# Side-chain changes in a minibinder against a Thioalkalivibrio polyketide cyclase/dehydrase

Target sequence: MSVIHHEMEIDAAPEAVFDLMARVEAFAAYSEAIESITRVGPERYRWRVRVAGVPLVFDVEELVAVPPRLLGWRALAGLSCEGCYRLTPSARGTHLELAVRCGDENPLTDGLLGLAAHPLLDALGAEVVRNAWPRLHGA

Starting 69-residue binder: DNLFARLVVLVFNGASEKELKDILIEILRAINRGSSKVSSMSKKTQRKITKHVANYFKDDPIVRELVAQ

Computed backbone of the complex, before any changes:
């Protein structure tokens, strides 16, 4: 089982961060890495992204939403993953925790995916916050 | 070119152990020569990945040679 655990601080209220993340199709506007997000069923969206020049396609299905604190989902690609964003108030605005568990049985990838994904998640998070700044602050 | 990003994509797409080993060998070679292709990660994280790969592939002569450098 591969596990990704990642955290970031966002200078915006948890309600604003949650609203940004929950509006799935609109989320594509906040990163050039996201080519498209297309609704393909009830609560199911097909993401087309480009990571290091390589296309990646996966479907994301929302499993649970507890505004403004929790958004749970699963992702379907070559691996099947379940994940959760947890938002808590912090001194700077919002502390975001991301936890992802993928159903691979490969001990080689256990621990590698989380380490290798960190700089990508940092870069994506910074890009999204920068591009969504007006939305996060009442625009 | 970001070799760690390519690793993430291959894992997420369910790549075989052979495909993963090939990219991990390329990563070890890039680490040894100080390539910009692995500069997205700190030296500490590079060492953690190297140790993990060396443990998993401890019987592979190519990996053993690359780790010993």
């Amino acid at each position: 089982m591969s596990v990704i655990h990642h955290e970031m601080e966002i200078d915006a209220a948890p309600e604003a961060v949650f609203d940004l993340m929950a509006r799935v199709e609109a989320f594509a506007a906040y990163s050039e890495a996201i080519e498209s997000i297309t609704r393909v069923g009830p609560e199911r969206y097909r993401w087309r992204v480009r990571v290091a020049g390589v296309p990646l396609v996966f479907d994301v299905e929302e499993l649970v939403a507890v505004p403004p604190r929790l958004l749970g989902w699963r992702a379907l690609a070559g691996l099947s993953c379940e994940g959760c964003y947890r938002l808590t108030p912090s001194a700077r605005g919002t502390h975001l925790e991301l936890a992802v568990r993928c159903g691979d049985e490969n001990p080689l990838t256990d621990g590698l995916l989380g380490l290798a994904a960190h700089p990508l998640l940092d870069a994506l998070g910074a890009e999204v916050v920068r591009n969504a700044w007006p939305r996060l602050h009442g625009a | 070119d970001n070799l760690f990003a390519r690793l993430v994509v291959l894992v997420f797409n369910g790549a075989s152990e052979k495909e993963l080993k090939d990219i991990l060998i390329e990563i070890l070679r890039a680490i040894n020569r100080g390539s910009s292709k692995v500069s997205s990660m700190s030296k500490k994280t590079q060492r953690k990945i190297t140790k993990h790969v060396a443990n998993y592939f401890k019987d592979d002569p190519i990996v053993r040679e690359l780790v010993a450098q």

The site on this Thioalkalivibrio polyketide cyclase/dehydrase is largely nonpolar. It comprises a helical stretch from Pro107 to Leu120, strand residues including Val51, Val54 and Leu56, and a loop bearing Gly78 and Leu79. The binder's first helix spans these elements, while its second and third meet the helical stretch. All structures and binding effects here are computed estimates that await experimental testing.

## 1. Valine 9 to leucine, threonine 45 to alanine, tyrosine 56 to phenylalanine

In this candidate, predicted recognition of the target is poorer than in the starting design. Binder Leu9 keeps target Val54 but loses Val51 and Leu56, and binder Ala45 gives up target Leu115. Binder Phe56 preserves the tyrosine's contacts, so the other mutations are likelier causes. The starting design remains the current lead.

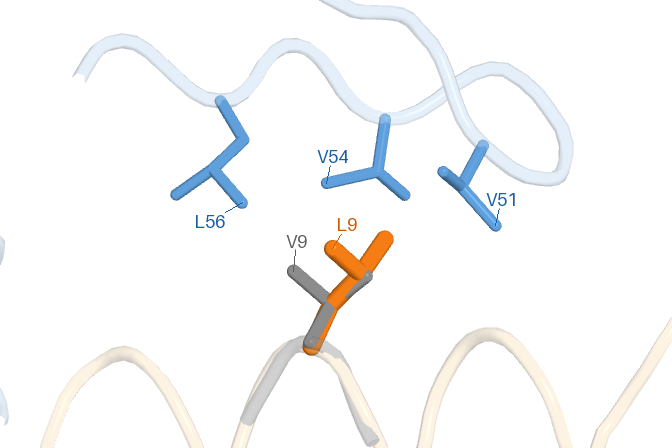
Binder valine 9 to leucine beside target Val51, Val54 and Leu56, with the old side chain gray, the new one orange and target residues blue. Here and below, any dashes link polar atoms that lie close in one sampled model; the discussion ignores those that don't recur across predictions.

## 2. Phenylalanine 4 to glutamine, histidine 52 to phenylalanine

These mutations are thought to leave the binder better able to bind the target. Binder Gln4 replaces packing against target Ala116 with a hydrogen bond to its backbone, and reaches Leu120. Binder Phe52 gives up a hydrogen bond to the target's Leu108 backbone but lies across Leu108, Gly111, Leu112 and Leu115, a surface suited to a nonpolar ring. Either change could account for the gain, and both enter the current lead.

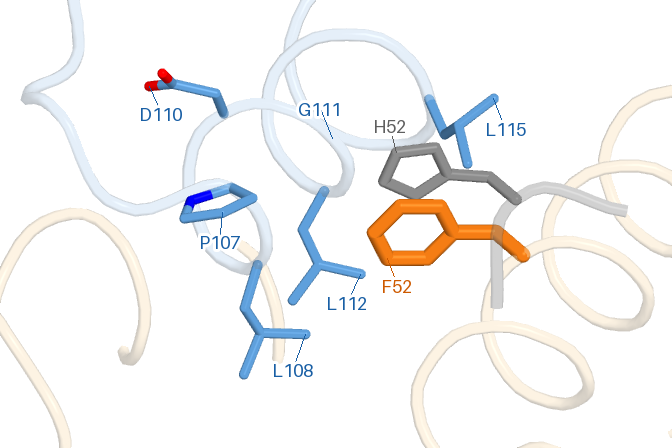
Binder histidine 52 to phenylalanine, with target Leu108, Gly111, Leu112 and Leu115.

## 3. Arginine 6 to tryptophan, leucine 20 to methionine, threonine 45 to methionine

This form is predicted to grip the target far less tightly than the current lead. Binder Trp6 and Met45 turn glancing contacts with target Val54 and Leu115, respectively, into packing, and binder Met20 retains target Leu108 and Leu112. The first helix loses contacts with target Ala117, Leu120 and Leu121, which may outweigh those additions.

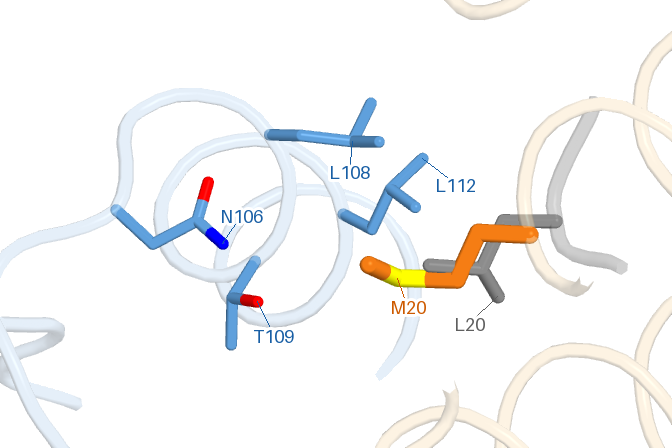
Binder leucine 20 to methionine, with target Leu108, Thr109 and Leu112.

## 4. Phenylalanine 12 to methionine, threonine 45 to leucine, isoleucine 49 to leucine

Modelled recognition is poorer in this candidate than in the current lead. Binder Met12 keeps the backbone hydrogen bonds to target Gly78 and Leu79 but loses the ring's packing against Leu56, Leu79, Cys102 and Leu121. Binder Leu45 settles against target Leu115, while binder Leu49 now only grazes it. Their individual effects cannot be separated.

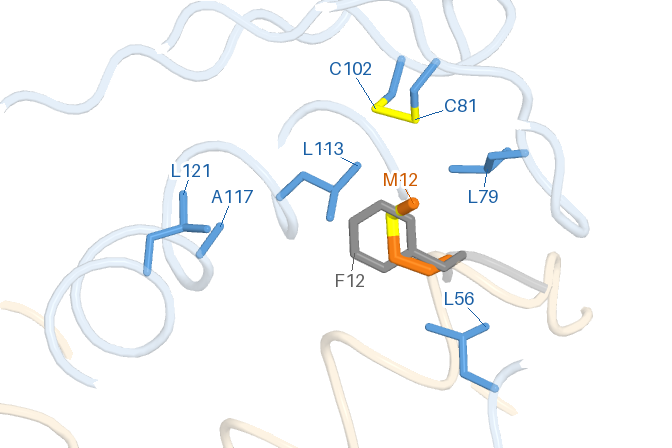
Binder phenylalanine 12 to methionine, among target Leu56, Leu79, Cys81, Leu113 and Leu121.

## 5. Phenylalanine 12 to methionine, leucine 24 to glycine, isoleucine 49 to leucine

This combination is expected to bind better than the current lead. Binder Met12 keeps its backbone hydrogen bonds and rests against target Leu56 and Leu113, and binder Leu49 maintains contact with target Leu115. Binder Gly24 loses target Leu112, so the contacts do not explain the gain. The contrast with candidate 4 suggests that the shared mutations depend on their surroundings. All three are carried forward.

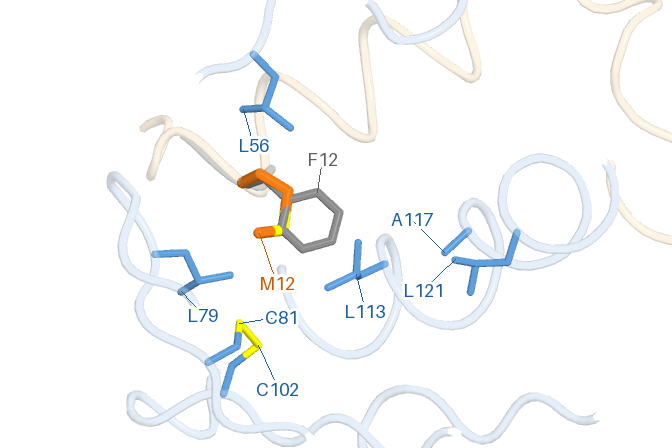
Binder phenylalanine 12 to methionine, with target Leu56, Leu79 and Leu113.

## 6. Methionine 12 to leucine

The leucine form is predicted to grip the target about as tightly as the current lead. It reproduces the packing against target Leu56 and Leu113 and the backbone bonds to Gly78 and Leu79, suggesting that either aliphatic side chain fits. Methionine is retained.

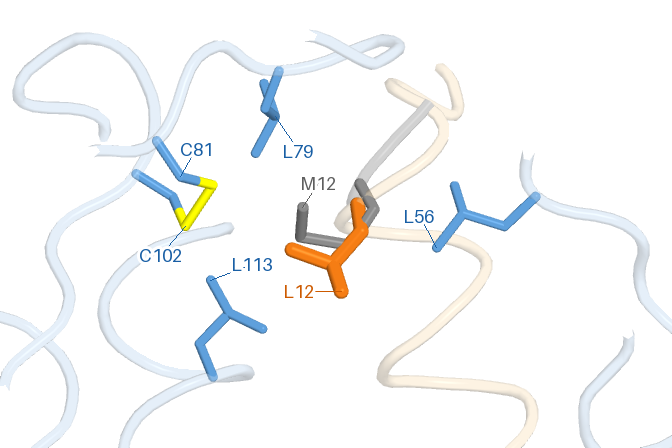
Binder methionine 12 to leucine, near target Leu56, Leu79 and Leu113.

## 7. Threonine 45 to leucine

With this mutation, predicted recognition improves over the current lead. Threonine only brushes target Leu115, whereas the longer, nonpolar leucine packs against it, probably shielding more of it from water. The mutation was part of the weaker candidate 4, but helps when made alone on this background. It joins the current lead.

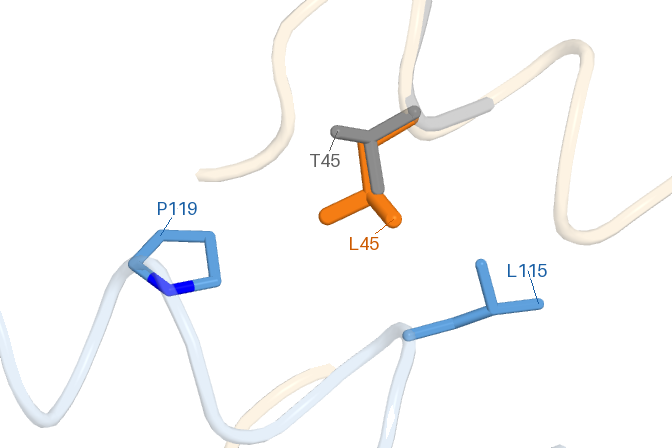
Binder threonine 45 to leucine, beside target Leu115 and Pro119.

## 8. Asparagine 2 to phenylalanine

This mutation is thought to leave the binder much less able to bind. Binder Asn2, in the N-terminal loop, sits against target Ala52, which phenylalanine scarcely reaches. A bulky ring may fit this edge poorly, although so small a contact change hardly explains the size of the drop.

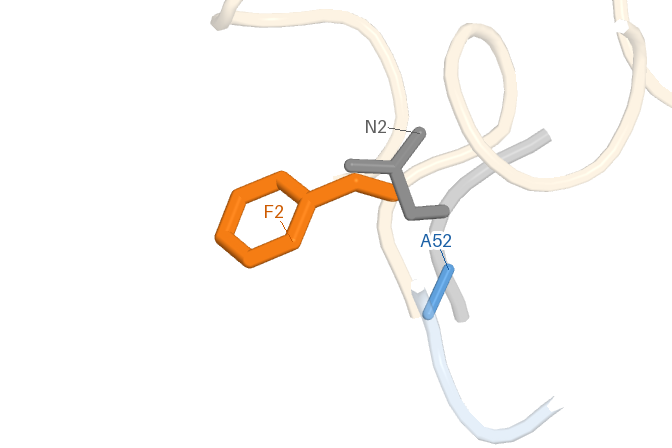
Binder asparagine 2 to phenylalanine, near target Ala52.

## 9. Glutamine 4 to methionine, valine 11 to threonine

This form is expected to hold the target less tightly than the current lead. Binder Met4 touches target Ala116 but cannot hydrogen-bond to its backbone as glutamine does, and it loses Leu120. Binder Thr11 brings a hydroxyl into nonpolar surroundings and loses target Leu112. Either could contribute.

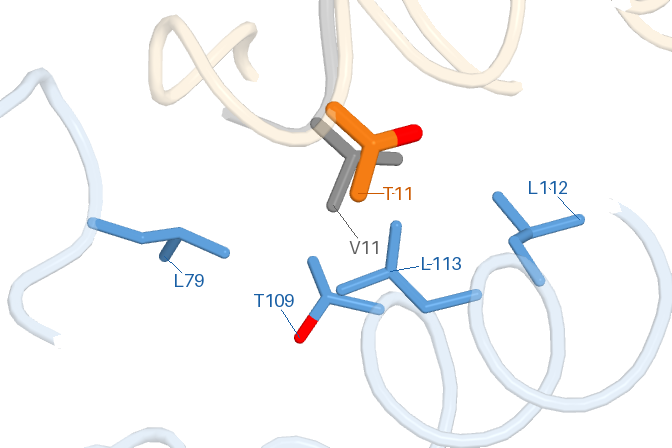
Binder valine 11 to threonine, with target Thr109, Leu112 and Leu113.

## 10. Alanine 5 to glycine, leucine 7 to glutamate

Predicted recognition is far poorer in this candidate, and no reliable binding position emerges. In the current lead, binder Ala5 meets target Val51, and binder Leu7 meets target Leu112 and Ala116. Glycine may loosen the first helix, while glutamate would bring charge to a nonpolar patch.

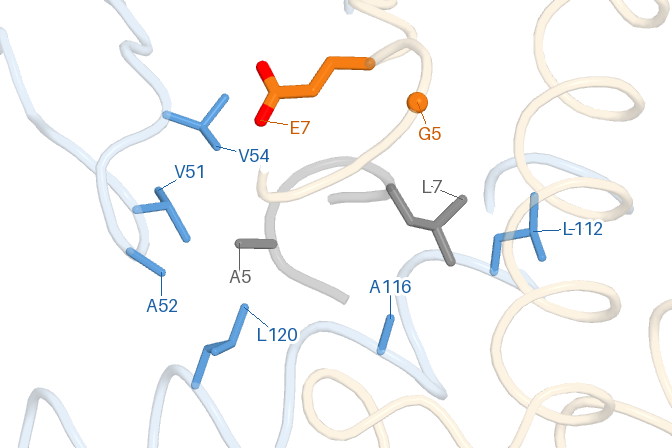
Binder alanine 5 to glycine and leucine 7 to glutamate, overlaid on the earlier pose near target Val51, Leu112 and Ala116.

## 11. Asparagine 13 to phenylalanine, phenylalanine 52 to tyrosine, tyrosine 56 to arginine

These mutations are expected to leave the binder far less able to bind, and its placement becomes uncertain. Binder Asn13 makes only marginal contacts in the current lead, but binder Phe52 and Tyr56 cover the target surface around Leu108. An added hydroxyl and a positive charge may suit that surface poorly, though bulk at position 13 could also matter.

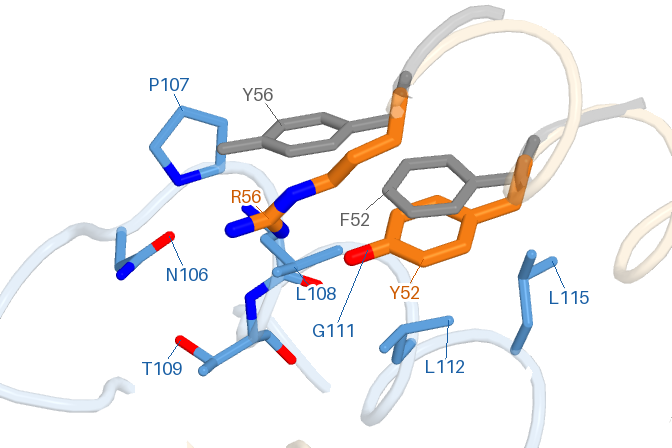
Binder phenylalanine 52 to tyrosine and tyrosine 56 to arginine, overlaid on the earlier pose near target Pro107, Leu108 and Leu112.

## 12. Valine 11 to lysine, leucine 49 to glutamine

This form is predicted to grip far less tightly, with no dependable model of the complex. The current lead sets Val11 against target Thr109, Leu112 and Leu113, and Leu49 against target Leu115. Burying charged or polar groups there probably costs favorable interactions with water.

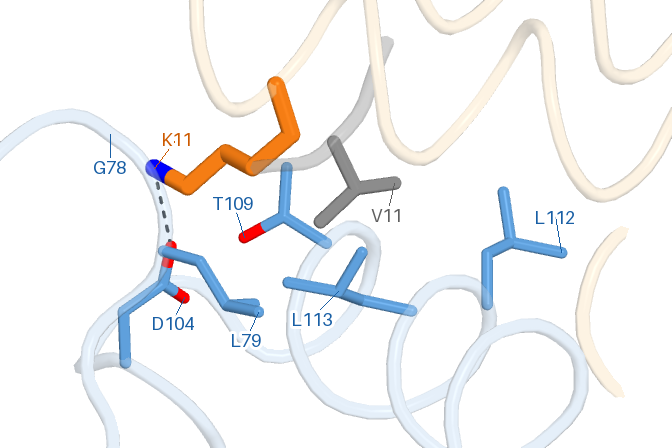
Binder valine 11 to lysine, near target Thr109, Leu112 and Leu113.

## 13. Methionine 12 to aspartate

In the aspartate candidate, computed recognition is far poorer, and the binder finds no well-defined position. A carboxylate would replace methionine between target Leu56 and Leu113. Since phenylalanine, methionine and leucine all pack here, the pocket appears to need a nonpolar occupant.

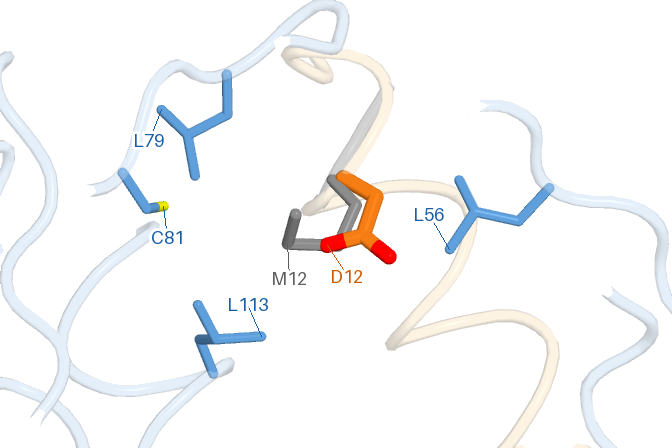
Binder methionine 12 to aspartate, overlaid on the earlier pose near target Leu56, Leu79 and Leu113.

## 14. Valine 9 to phenylalanine, phenylalanine 52 to serine, phenylalanine 57 to leucine

This combination is thought to bind much less well than the current lead, and its bound arrangement is unresolved. Binder Phe9 may crowd target Val51, Val54 and Leu56, where valine fits. The smaller side chains at binder positions 52 and 57 would probably leave target Leu108 less covered.

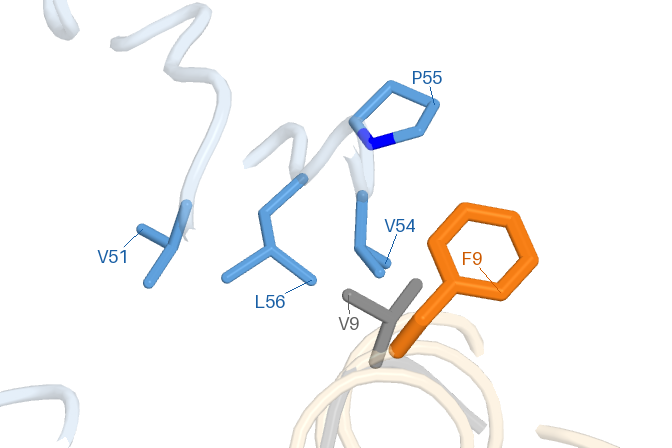
Binder valine 9 to phenylalanine, beside target Val51, Val54 and Leu56.

## 15. Valine 11 to glutamine

The glutamine form is predicted to grip the target far less tightly. It gains hydrogen bonds to the backbone of target Thr109 and Leu113, but neighboring binder Met12 shifts from target Leu113 to Cys81. The new bonds apparently fail to repay burial of an amide, consistent with the weaker candidates carrying threonine or lysine here.

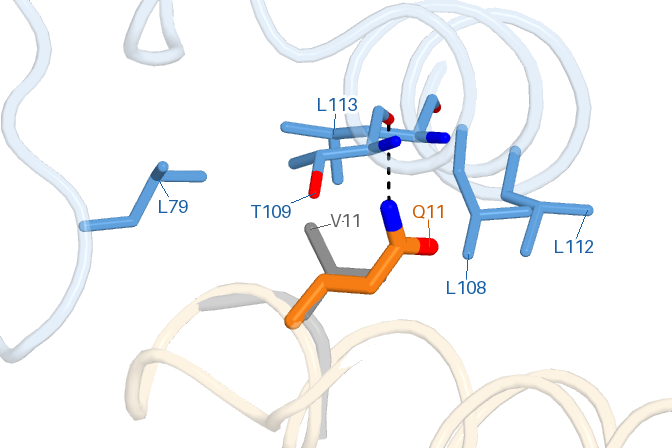
Binder valine 11 to glutamine, with target Thr109, Leu112 and Leu113.

## 16. Tyrosine 56 to leucine

Modelled recognition is far poorer with this mutation than in the current lead. The binder's new leucine still touches target Leu108 but loses Pro107. Aromatic rings stack well against proline, and both tyrosine and phenylalanine reach it, so losing the ring plausibly explains the decline.

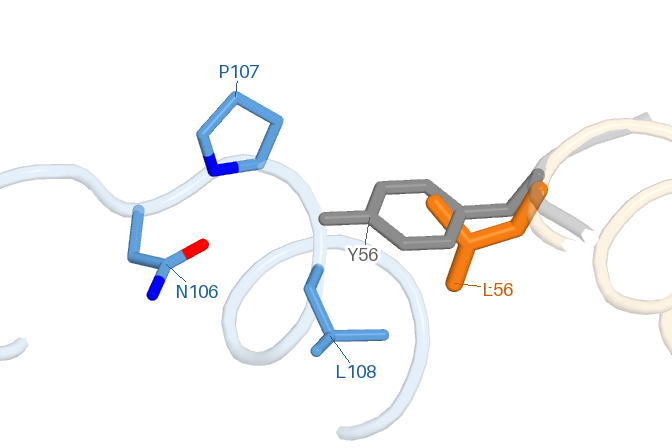
Binder tyrosine 56 to leucine, beside target Pro107 and Leu108.

## 17. Leucine 45 to tyrosine, lysine 48 to glutamate, leucine 49 to phenylalanine

These mutations are expected to leave the binder far less able to bind. All three original residues pack against target Leu115. Binder Tyr45 turns toward target His118 and Pro119, while binder Glu48 and Phe49 only skim Leu115. Uncovering that leucine is a likely cause.

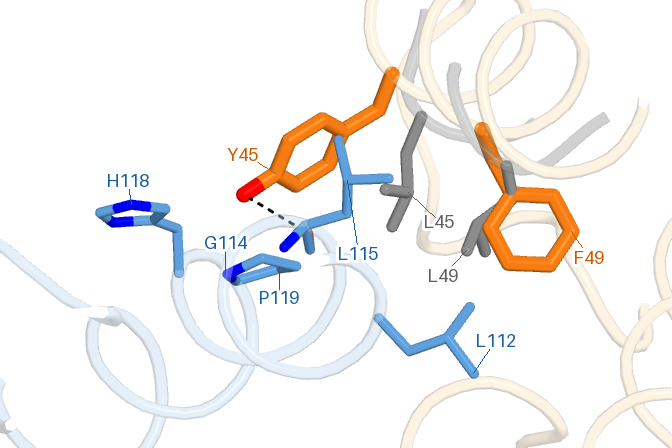
Binder leucine 45 to tyrosine and leucine 49 to phenylalanine, near target Leu115, His118 and Pro119.

## 18. Asparagine 13 to glutamine, lysine 48 to tyrosine, phenylalanine 52 to arginine

This form is predicted to hold the target far less tightly than the current lead. Binder Gln13, Tyr48 and Arg52 hydrogen-bond to the target backbone at Pro55, Asp110 and Pro107, respectively. However, the phenylalanine's broad packing from target Leu108 to Leu115 disappears, and the polar contacts seem not to compensate.

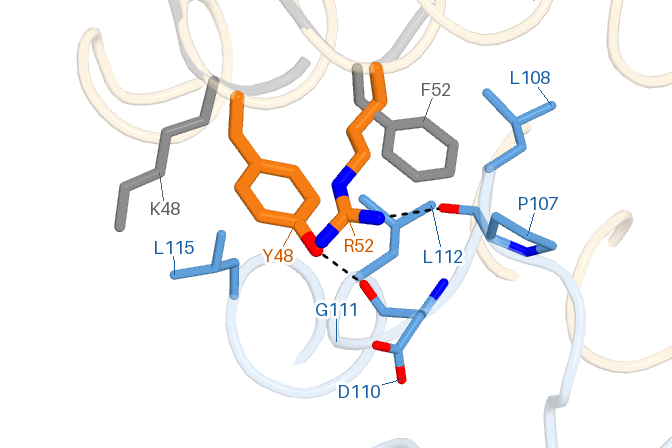
Binder lysine 48 to tyrosine and phenylalanine 52 to arginine, with the earlier binder overlaid on the new pose near target Pro107, Asp110 and Leu115.

## What the predictions favor

Candidate 7 is the best overall, with a confidently modelled interface and far better predicted binding than the starting design. It carries Gln4, Met12, Gly24, Leu45, Leu49 and Phe52.

Final sequence: DNLQARLVVLVMNGASEKELKDIGIEILRAINRGSSKVSSMSKKLQRKLTKFVANYFKDDPIVRELVAQ

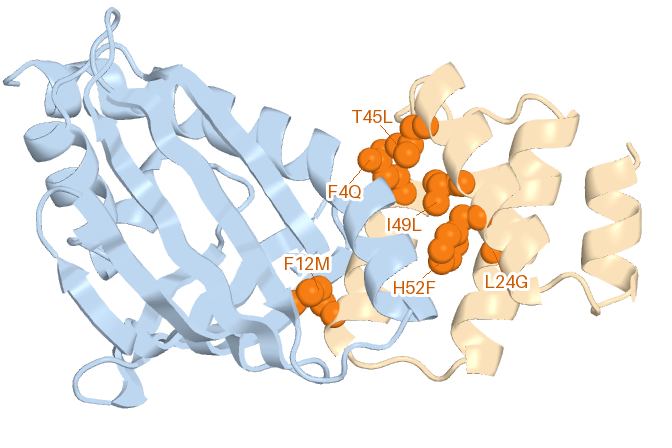
The final complex, with the target pale blue, the binder pale orange and side chains that differ from the start as orange spheres.

On the binder's first helix, the predictions favor compact nonpolar residues: Val9 against the target's strands, and Leu7, Val8 and Val11 against its helical stretch. Binder position 12 takes methionine or leucine, with its backbone bonded to target Gly78 and Leu79. Binder Gln4 supplies a hydrogen bond to target Ala116, although its benefit is not isolated.

On the third helix, they favor Leu45, alongside Lys48 and Leu49, around target Leu115. Binder Phe52 and Tyr56, supported by Phe57, give aromatic cover to the target surface around Pro107 and Leu108.

They disfavor polar or charged side chains at binder position 11, aspartate at 12, phenylalanine at 2 and loss of the ring at 56. Combinations that enlarge Val9 or replace Phe52 also fare poorly, and added hydrogen bonds appear to be an unreliable substitute for close nonpolar packing on this target.